# Fitting a nanobody to a Streptomyces carrier domain protein

How does a binder cover greasy side chains without stranding the polar and acidic groups beside them? Burying hydrocarbon releases water, but burying a charge without a partner is costly. This site, a patch of helices and loops on a carrier domain-containing protein from Streptomyces, poses both problems to a nanobody.

Target: MSQLPEQEEVSRIILEGLRDKLFLDGVTVDTNLVEPGLIDSAGFIRLFIVLEEEFDIEVTAHDLSLDRFQTVRSISEFVIAKRRRTVASESSVDAGRA

Starting nanobody: QVQLVESGGGSVQAGGSLRLSCAASGKTSRIFLVGWFRQAPGKEREGVAALDLIFGKTYYADSVKGRFTVSLDNAKNTVYLQMNSLKPEDTALYYCAAGTGLDGDALDPEEYDYWGQGTQVTVSA

Predicted structure:
């Protein structure tokens, strides 16, 4: 339950990026971005840049999965999970821990 | 950062087949585009085949469509170029390349940041 407000906020930011940076209007959190060809490969690379800039995360080839990037909802779940993993990794760069 | 090593080149009679391999190592996590290029003596390097890693979409030069197939084995971090129905005009030094983005033509060498040393393919009449 505590994840719903964060997911809604992340989804809103992604929808705004799609509208403002990729010029895609009329998209909802459940609109399929992949199946109808709404976003092509170049478009997804632009979307990855938006995600990295807005959420301070890194999108890598290992993150790629068609299921994960089908909708704004699933992209939001990825972003939230990635941010938590990034925070955990930054704490582990503390040199000298046994 | 990213090292690319081609193999599988050689000599073959026209009509024959070869499979090129390109093993990638290093920091490959940001690679979203892989491709094959070739250069014959006295000619400019030209794009042959490419694969984007987002949709698995393939791109081919008109001169090789239907004869060449690019593919990826994620588990081995290896890109392949299957070359069938080879012709003498396919004779060239073949390069593997990798890029971090796709901003234009996937067969444009300027889309690519990392390059292998090349493997020679020679097709005799």
């Amino acid at each position: 339950m505590s994840q719903l407000p964060e997911q809604e906020e992340v989804s809103r930011i992604i929808l705004e990026g799609l509208r403002d940076k990729l010029f895609l209007d009329g998209v909802t959190v459940d609109t399929n971005l992949v199946e109808p060809g709404l976003i092509d490969s170049a478009g997804f690379i632009r979307l990855f840049i938006v995600l990295e800039e807005e959420f301070d995360i890194e999108v890598t080839a290992h993150d790629l999965s068609l299921d994960r990037f089908q909708t704004v909802r699933s992209i939001s779940e990825f972003v939230i999970a990635k941010r938590r993993r990034t925070v955990a990794s930054e704490s582990s760069v503390d040199a000298g821990r046994a | 950062q990213v090292q690319l090593v081609e193999s599988g080149g050689g000599s073959v009679q026209a009509g024959g087949s070869l499979r090129l391999s390109c093993a990638a190592s290093g920091k490959t996590s940001r690679i979203f585009l892989v491709g094959w290029f070739r250069q014959a003596p006295g000619k400019e390097r030209e794009g042959v085949a490419a694969l984007d890693l987002i949709f698995g979409k393939t791109y081919y030069a008109d001169s090789v469509k239907g004869r060449f197939t690019v593919s990826l084995d994620n588990a081995k971090n290896t890109v392949y170029l299957q070359m069938n129905s080879l012709k003498p005009e396919d004779t060239a030094l073949y390069y593997c390349a990798a890029g971090t983005g796709l901003d234009g033509d996937a067969l444009d060498p300027e889309e690519y940041d990392y390059w292998g040393q090349g493997t020679q393919v020679t097709v005799s009449a």

All structures and outcomes here are computed, and none is tested by experiment. Numbering is sequential along each chain, not an antibody scheme. Each trial mutates the template, the best nanobody so far.

## Trial 1

What happens when F55L/G56F/L102I rearranges hydrophobic bulk in CDR2 and CDR3?

Prediction: The modelled interaction gets much stronger. The starting design has no reliable pose, but now Leu55 lies against target Val34, Asp40, Ser41 and Phe44, Phe56 meets target Leu66, and Ile102 touches target Ser41. Better coverage of nonpolar surface is a likely reason, though no mutation can take the credit alone. All three enter the template.

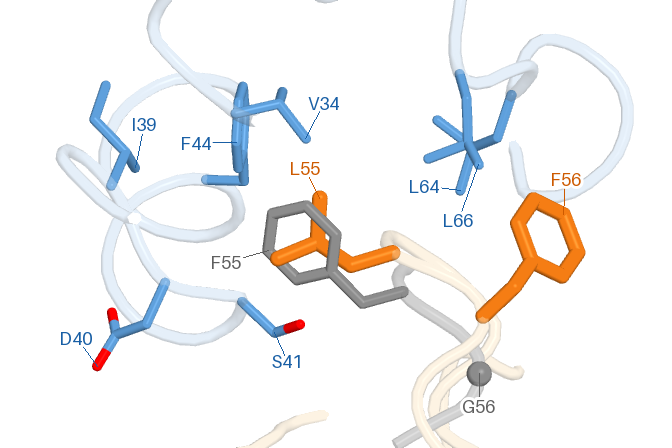
F55L and G56F near target Val34, Phe44 and Leu66, with old side chains gray, new ones orange and target residues blue. Throughout, dashed lines are the polar contacts of just the one model drawn; only those that persist from model to model count as bonds in the text.

## Trial 2

How does the template respond to larger side chains in every CDR, through I31M/I54F/G101V?

Prediction: The complex is predicted to be greatly destabilized, and no dependable pose remains. Ile31 only grazes target Ala61 and Gly101 has no lasting contact, whereas Ile54 nestles among target Ser41, Phe44, Ile45, Phe48 and Leu64. A rigid ring may not fit that hydrophobic cluster.

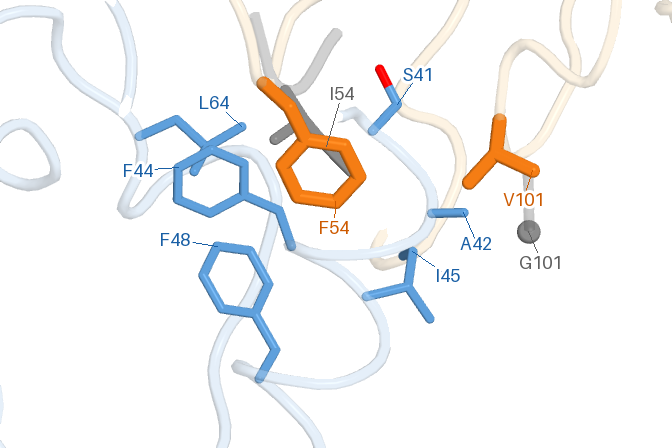
I54F and G101V near target Phe44, Ile45 and Phe48.

## Trial 3

What do the aromatic rings of L55F/I102Y do?

Prediction: The modelled interaction gets weaker. Phe55 keeps leucine's partners and adds target Leu66, while Tyr102 extends from target Ser41 to Ala42 and Ile45. However, the binder's Phe56 loses Leu66, perhaps displaced by the neighboring ring. New contacts can come at the price of old ones.

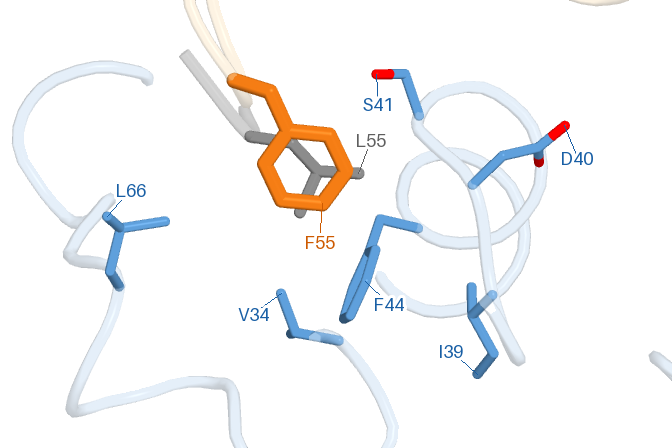
L55F near target Val34, Phe44 and Leu66.

## Trial 4

What follows from remodelling CDR2 with D52F/I54M/F56H?

Prediction: The set is predicted to destabilize the complex, leaving its pose uncertain. Phenylalanine cannot make Asp52's hydrogen bond to target Ser41. Methionine replaces the branched Ile54 with a flexible chain, and histidine offers target Leu66 a more polar ring. Any of these could contribute.

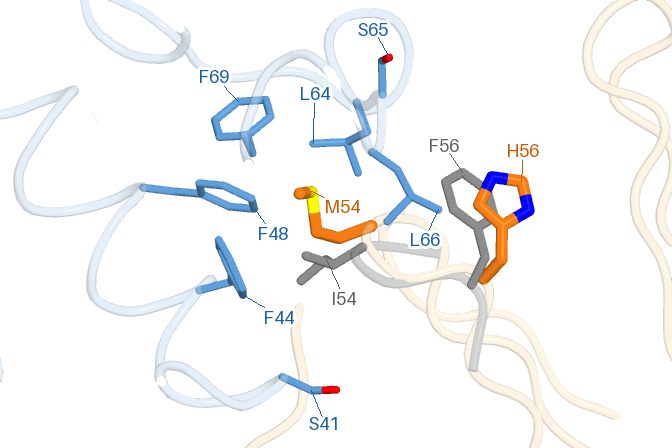
I54M and F56H near target Phe44, Phe48 and Leu66.

## Trial 5

Where does S29M/L55Q/D103Y, with a mutation in each CDR, take the design?

Prediction: The modelled interaction gets far weaker, with no settled pose. Ser29 rests on target Thr60 and shares a backbone hydrogen bond with Ala61, a close approach that methionine may crowd. Gln55 brings an amide to where leucine covers target Val34 and Phe44. Asp103 has no steady contact to lose.

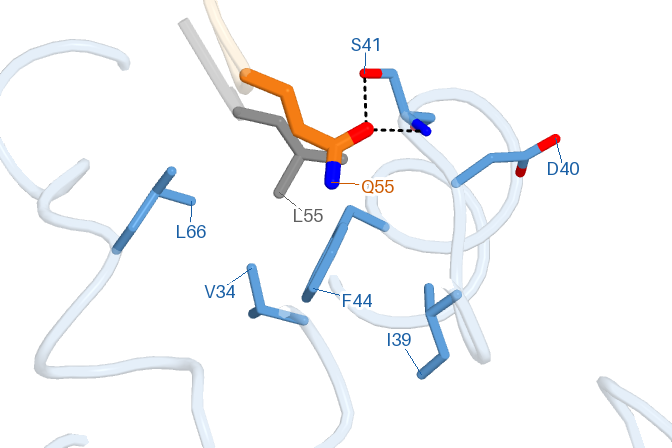
L55Q near target Val34, Asp40 and Phe44.

## Trial 6

Suppose D52L/F56Y/G101Y trades a CDR2 acid for leucine and adds two tyrosines: what then?

Prediction: A large destabilization is predicted, and the pose becomes unreliable. Leu52 is about aspartate's size but cannot hydrogen-bond to target Ser41. Tyr56 adds a hydroxyl to the ring that meets target Leu66. The effect of Tyr101, replacing a glycine without steady contacts, cannot be separated from these.

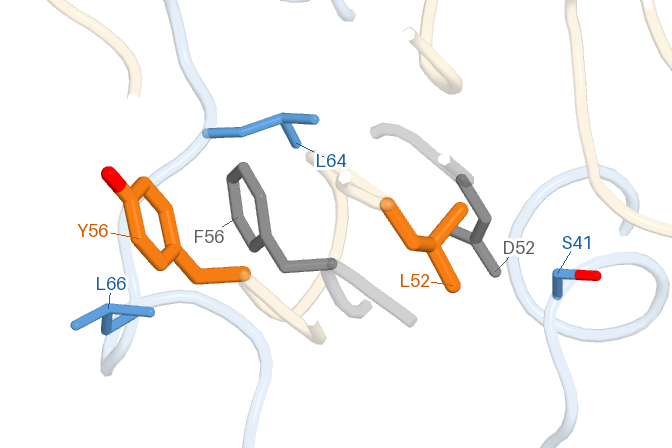
F56Y and D52L near target Ser41, Leu64 and Leu66.

## Trial 7

What is the effect of trimming side chains with L55A/I102T?

Prediction: The modelled interaction weakens sharply, and the nanobody finds no clear placement. Alanine probably falls short of target Val34 and Phe44, which Leu55 reaches. Threonine keeps Ile102's branching but offers less hydrocarbon beside target Ser41.

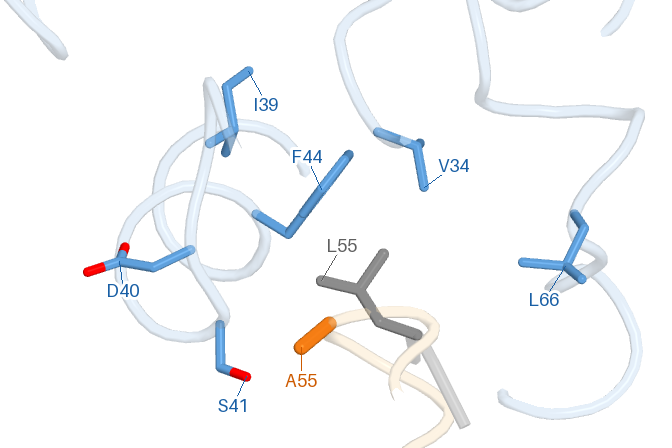
L55A near target Val34, Ser41 and Phe44.

## Trial 8

How does R30L/F32I/I54Y, spanning CDR1 and CDR2, fare?

Prediction: It is predicted to destabilize the complex severely, with no credible pose. Leu30 cannot form Arg30's salt bridge to target Glu52. Ile32 lacks the flat ring that Phe32 lays on target Thr60, Ala61 and Leu64, and Tyr54 brings bulk and a hydroxyl to the hydrophobic cluster.

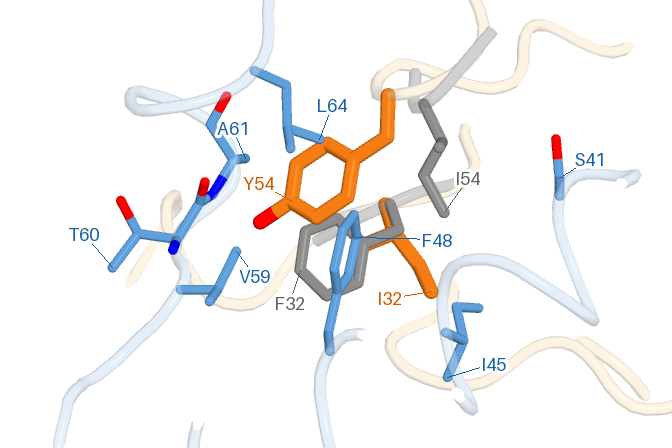
I54Y and F32I, laid onto the template's pose, near target Phe48, Ala61 and Leu64.

## Trial 9

What if F32L/D52G/F56I exchanges rings for aliphatic chains and an acid for glycine?

Prediction: The modelled interaction gets much weaker, and the pose is unresolved. Gly52 has no side chain to bond with target Ser41. Leu32 and Ile56 remain hydrophobic, but may lack phenylalanine's reach toward target Leu64 and Leu66, respectively.

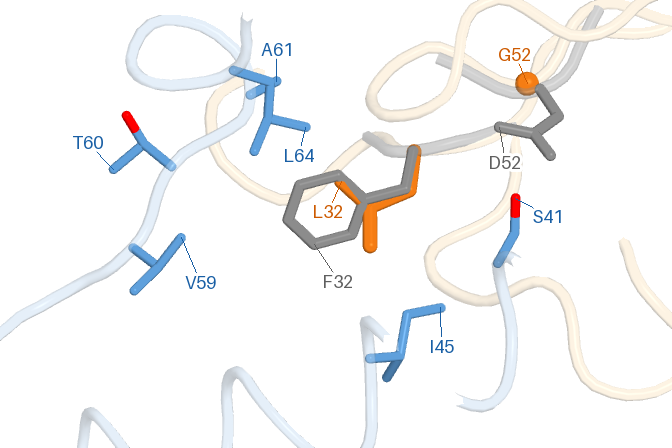
F32L and D52G, laid onto the template's pose, near target Ser41, Thr60 and Leu64.

## Trial 10

What comes of I54L/F56G, an isomer swap and a return to glycine in CDR2?

Prediction: The pair is predicted to destabilize the complex greatly, leaving no trustworthy pose. Gly56 removes the ring that covers target Leu66. Leu54 keeps isoleucine's volume but moves its branch, which could matter against target Phe44 and Phe48. The missing ring alone might also explain the loss.

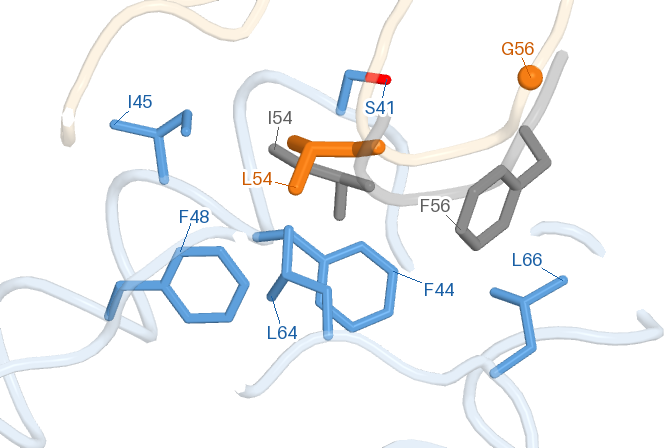
I54L and F56G near target Phe44, Phe48 and Leu66.

## Trial 11

How does L53D/L55M/I102L, a new charge plus two hydrophobic swaps, affect the design?

Prediction: The modelled interaction gets far weaker, without a defined pose. Leu53 only brushes target Leu64, but aspartate there may be costly to shield from water. Met55 and Leu102 also alter the shapes presented around target Ser41, so the cause stays open.

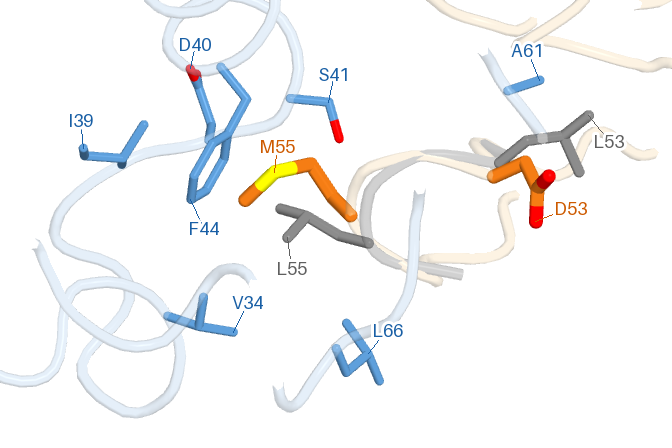
L55M and L53D, laid onto the template's pose, near target Ser41, Phe44 and Ala61.

## Trial 12

What does T28S/D52E/I102Y do by shortening one side chain and enlarging two?

Prediction: Destabilization is predicted, although a pose survives. Ser28 gives up threonine's faint contact with target Ala61 and His62. Glu52 keeps the hydrogen bond to target Ser41 and also presses against it, as does Tyr102. Meanwhile the binder's Ile54 loses Ser41 and its Phe56 loses target Leu66, suggesting that the added bulk shifts CDR2.

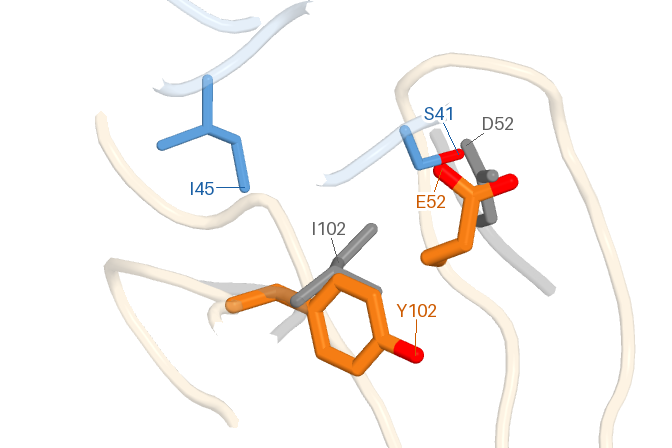
I102Y and D52E near target Ser41 and Ile45.

## Trial 13

What happens when R30K/D103N swaps a base in CDR1 and neutralizes an acid in CDR3?

Prediction: The modelled interaction gets stronger. Lys30 preserves the salt bridge to target Glu52 and adds a hydrogen bond to the backbone of target Val59. Asn103, like aspartate, makes no steady contact. The contacts point to lysine, though this trial does not isolate it. Both mutations join the template.

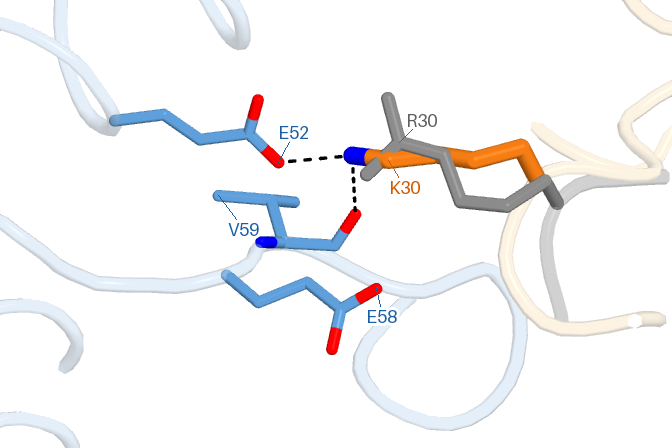
R30K near target Glu52, Glu58 and Val59.

## Trial 14

How does this template take F32L/T100E, in CDR1 and CDR3?

Prediction: The complex is predicted to be strongly destabilized, its pose in doubt. Phe32 now spans target Ile45, Thr60, Ala61 and Leu64, a surface leucine may not cover. Thr100 just touches target Ile45, a nonpolar neighbor that cannot pair with glutamate's charge.

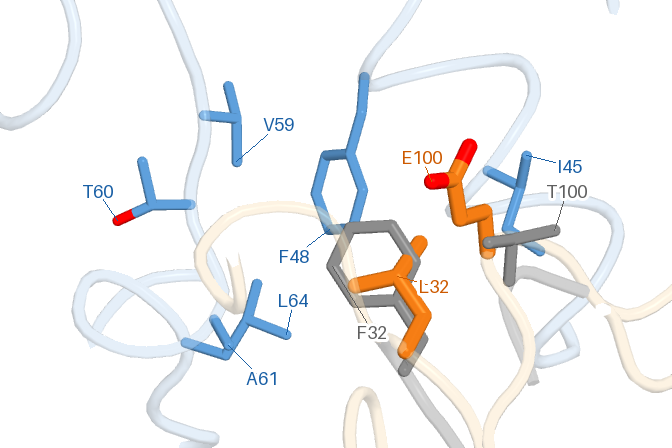
F32L and T100E near target Ile45, Ala61 and Leu64.

## Trial 15

What results from I31Y/L55R/F56I, which adds a ring to CDR1 and a positive charge to CDR2?

Prediction: The modelled interaction gets much weaker, and no convincing pose emerges. Arg55 might pair with target Asp40, but it also puts a charge where leucine covers Val34 and Phe44. Ile56 removes a ring that now rests on target Leu64 and Leu66. Tyr31 enlarges a residue that scarcely reaches target Ala61.

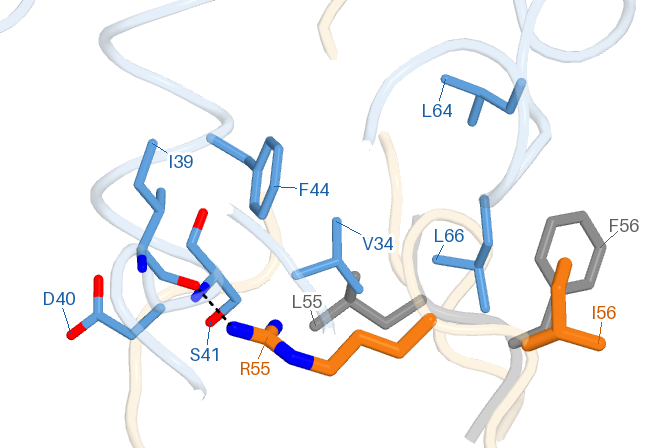
L55R and F56I near target Asp40, Phe44 and Leu66.

## Trial 16

What if L53G/G101Y/N103D removes bulk from CDR2, adds it to CDR3 and restores an acid?

Prediction: These mutations are predicted to stabilize the complex. Tyr101 lies on target Ala42 and Ile45, where glycine only skims Ile45. Gly53 keeps a marginal contact with target Leu64, and Asp103 has no steady partner. Ile102 leaves target Ser41, while framework Asn74 and Asn77 gain hydrogen bonds to target His62, hinting at a shift in pose.

Tyr101 also appears in the much weaker predicted complex of trial 6, so its value probably depends on the accompanying mutations. All three changes are kept.

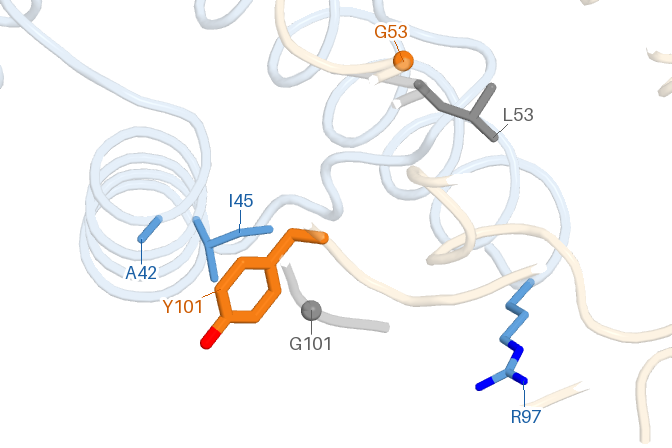
G101Y and L53G near target Ala42 and Ile45.

## What this target wants

The best design comes from trial 16 and differs from the start by R30K/L53G/F55L/G56F/G101Y/L102I. Its modelled interaction is far stronger than the starting design's, with moderate confidence in the interface.

Final nanobody: QVQLVESGGGSVQAGGSLRLSCAASGKTSKIFLVGWFRQAPGKEREGVAALDGILFKTYYADSVKGRFTVSLDNAKNTVYLQMNSLKPEDTALYYCAAGTYIDGDALDPEEYDYWGQGTQVTVSA

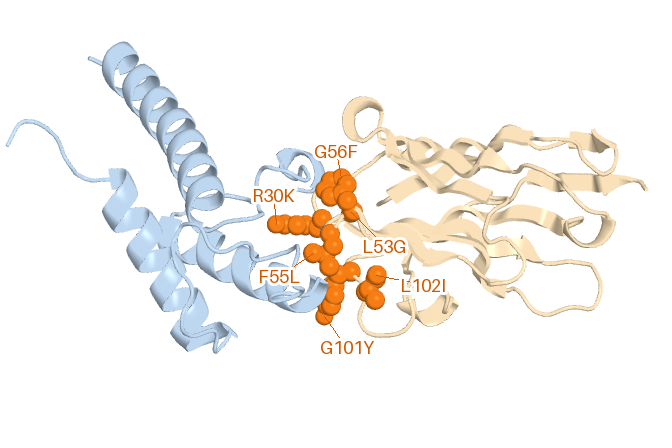
The whole final complex, with the target pale blue, the binder pale orange and side chains that differ from the start as orange spheres.

The predictions favor a carefully shaped hydrophobic center. Branched Ile54 sits among target Phe44, Ile45, Phe48 and Leu64, with Leu55 against target Asp40 and Phe44. Aromatic rings flank them: Phe32 reaches target Ile45, Phe48, Thr60, Ala61 and Leu64, Phe56 covers target Leu64 through Leu66, and Tyr101 covers target Ala42 and Ile45.

Around this center, they favor matched polar groups: a short acid at 52 for target Ser41, lysine at 30 for target Glu52 and the Val59 backbone, a small Ser29 whose backbone bonds to target Ala61, and framework Asn74 and Asn77 for target His62.

They disfavor designs that lose the phenylalanine at 32 or 56, replace Asp52 or Ile54, make position 55 tiny, polar or aromatic, or put tyrosine at 102. Because every trial combines mutations, these are patterns across designs, and each position's share remains an inference.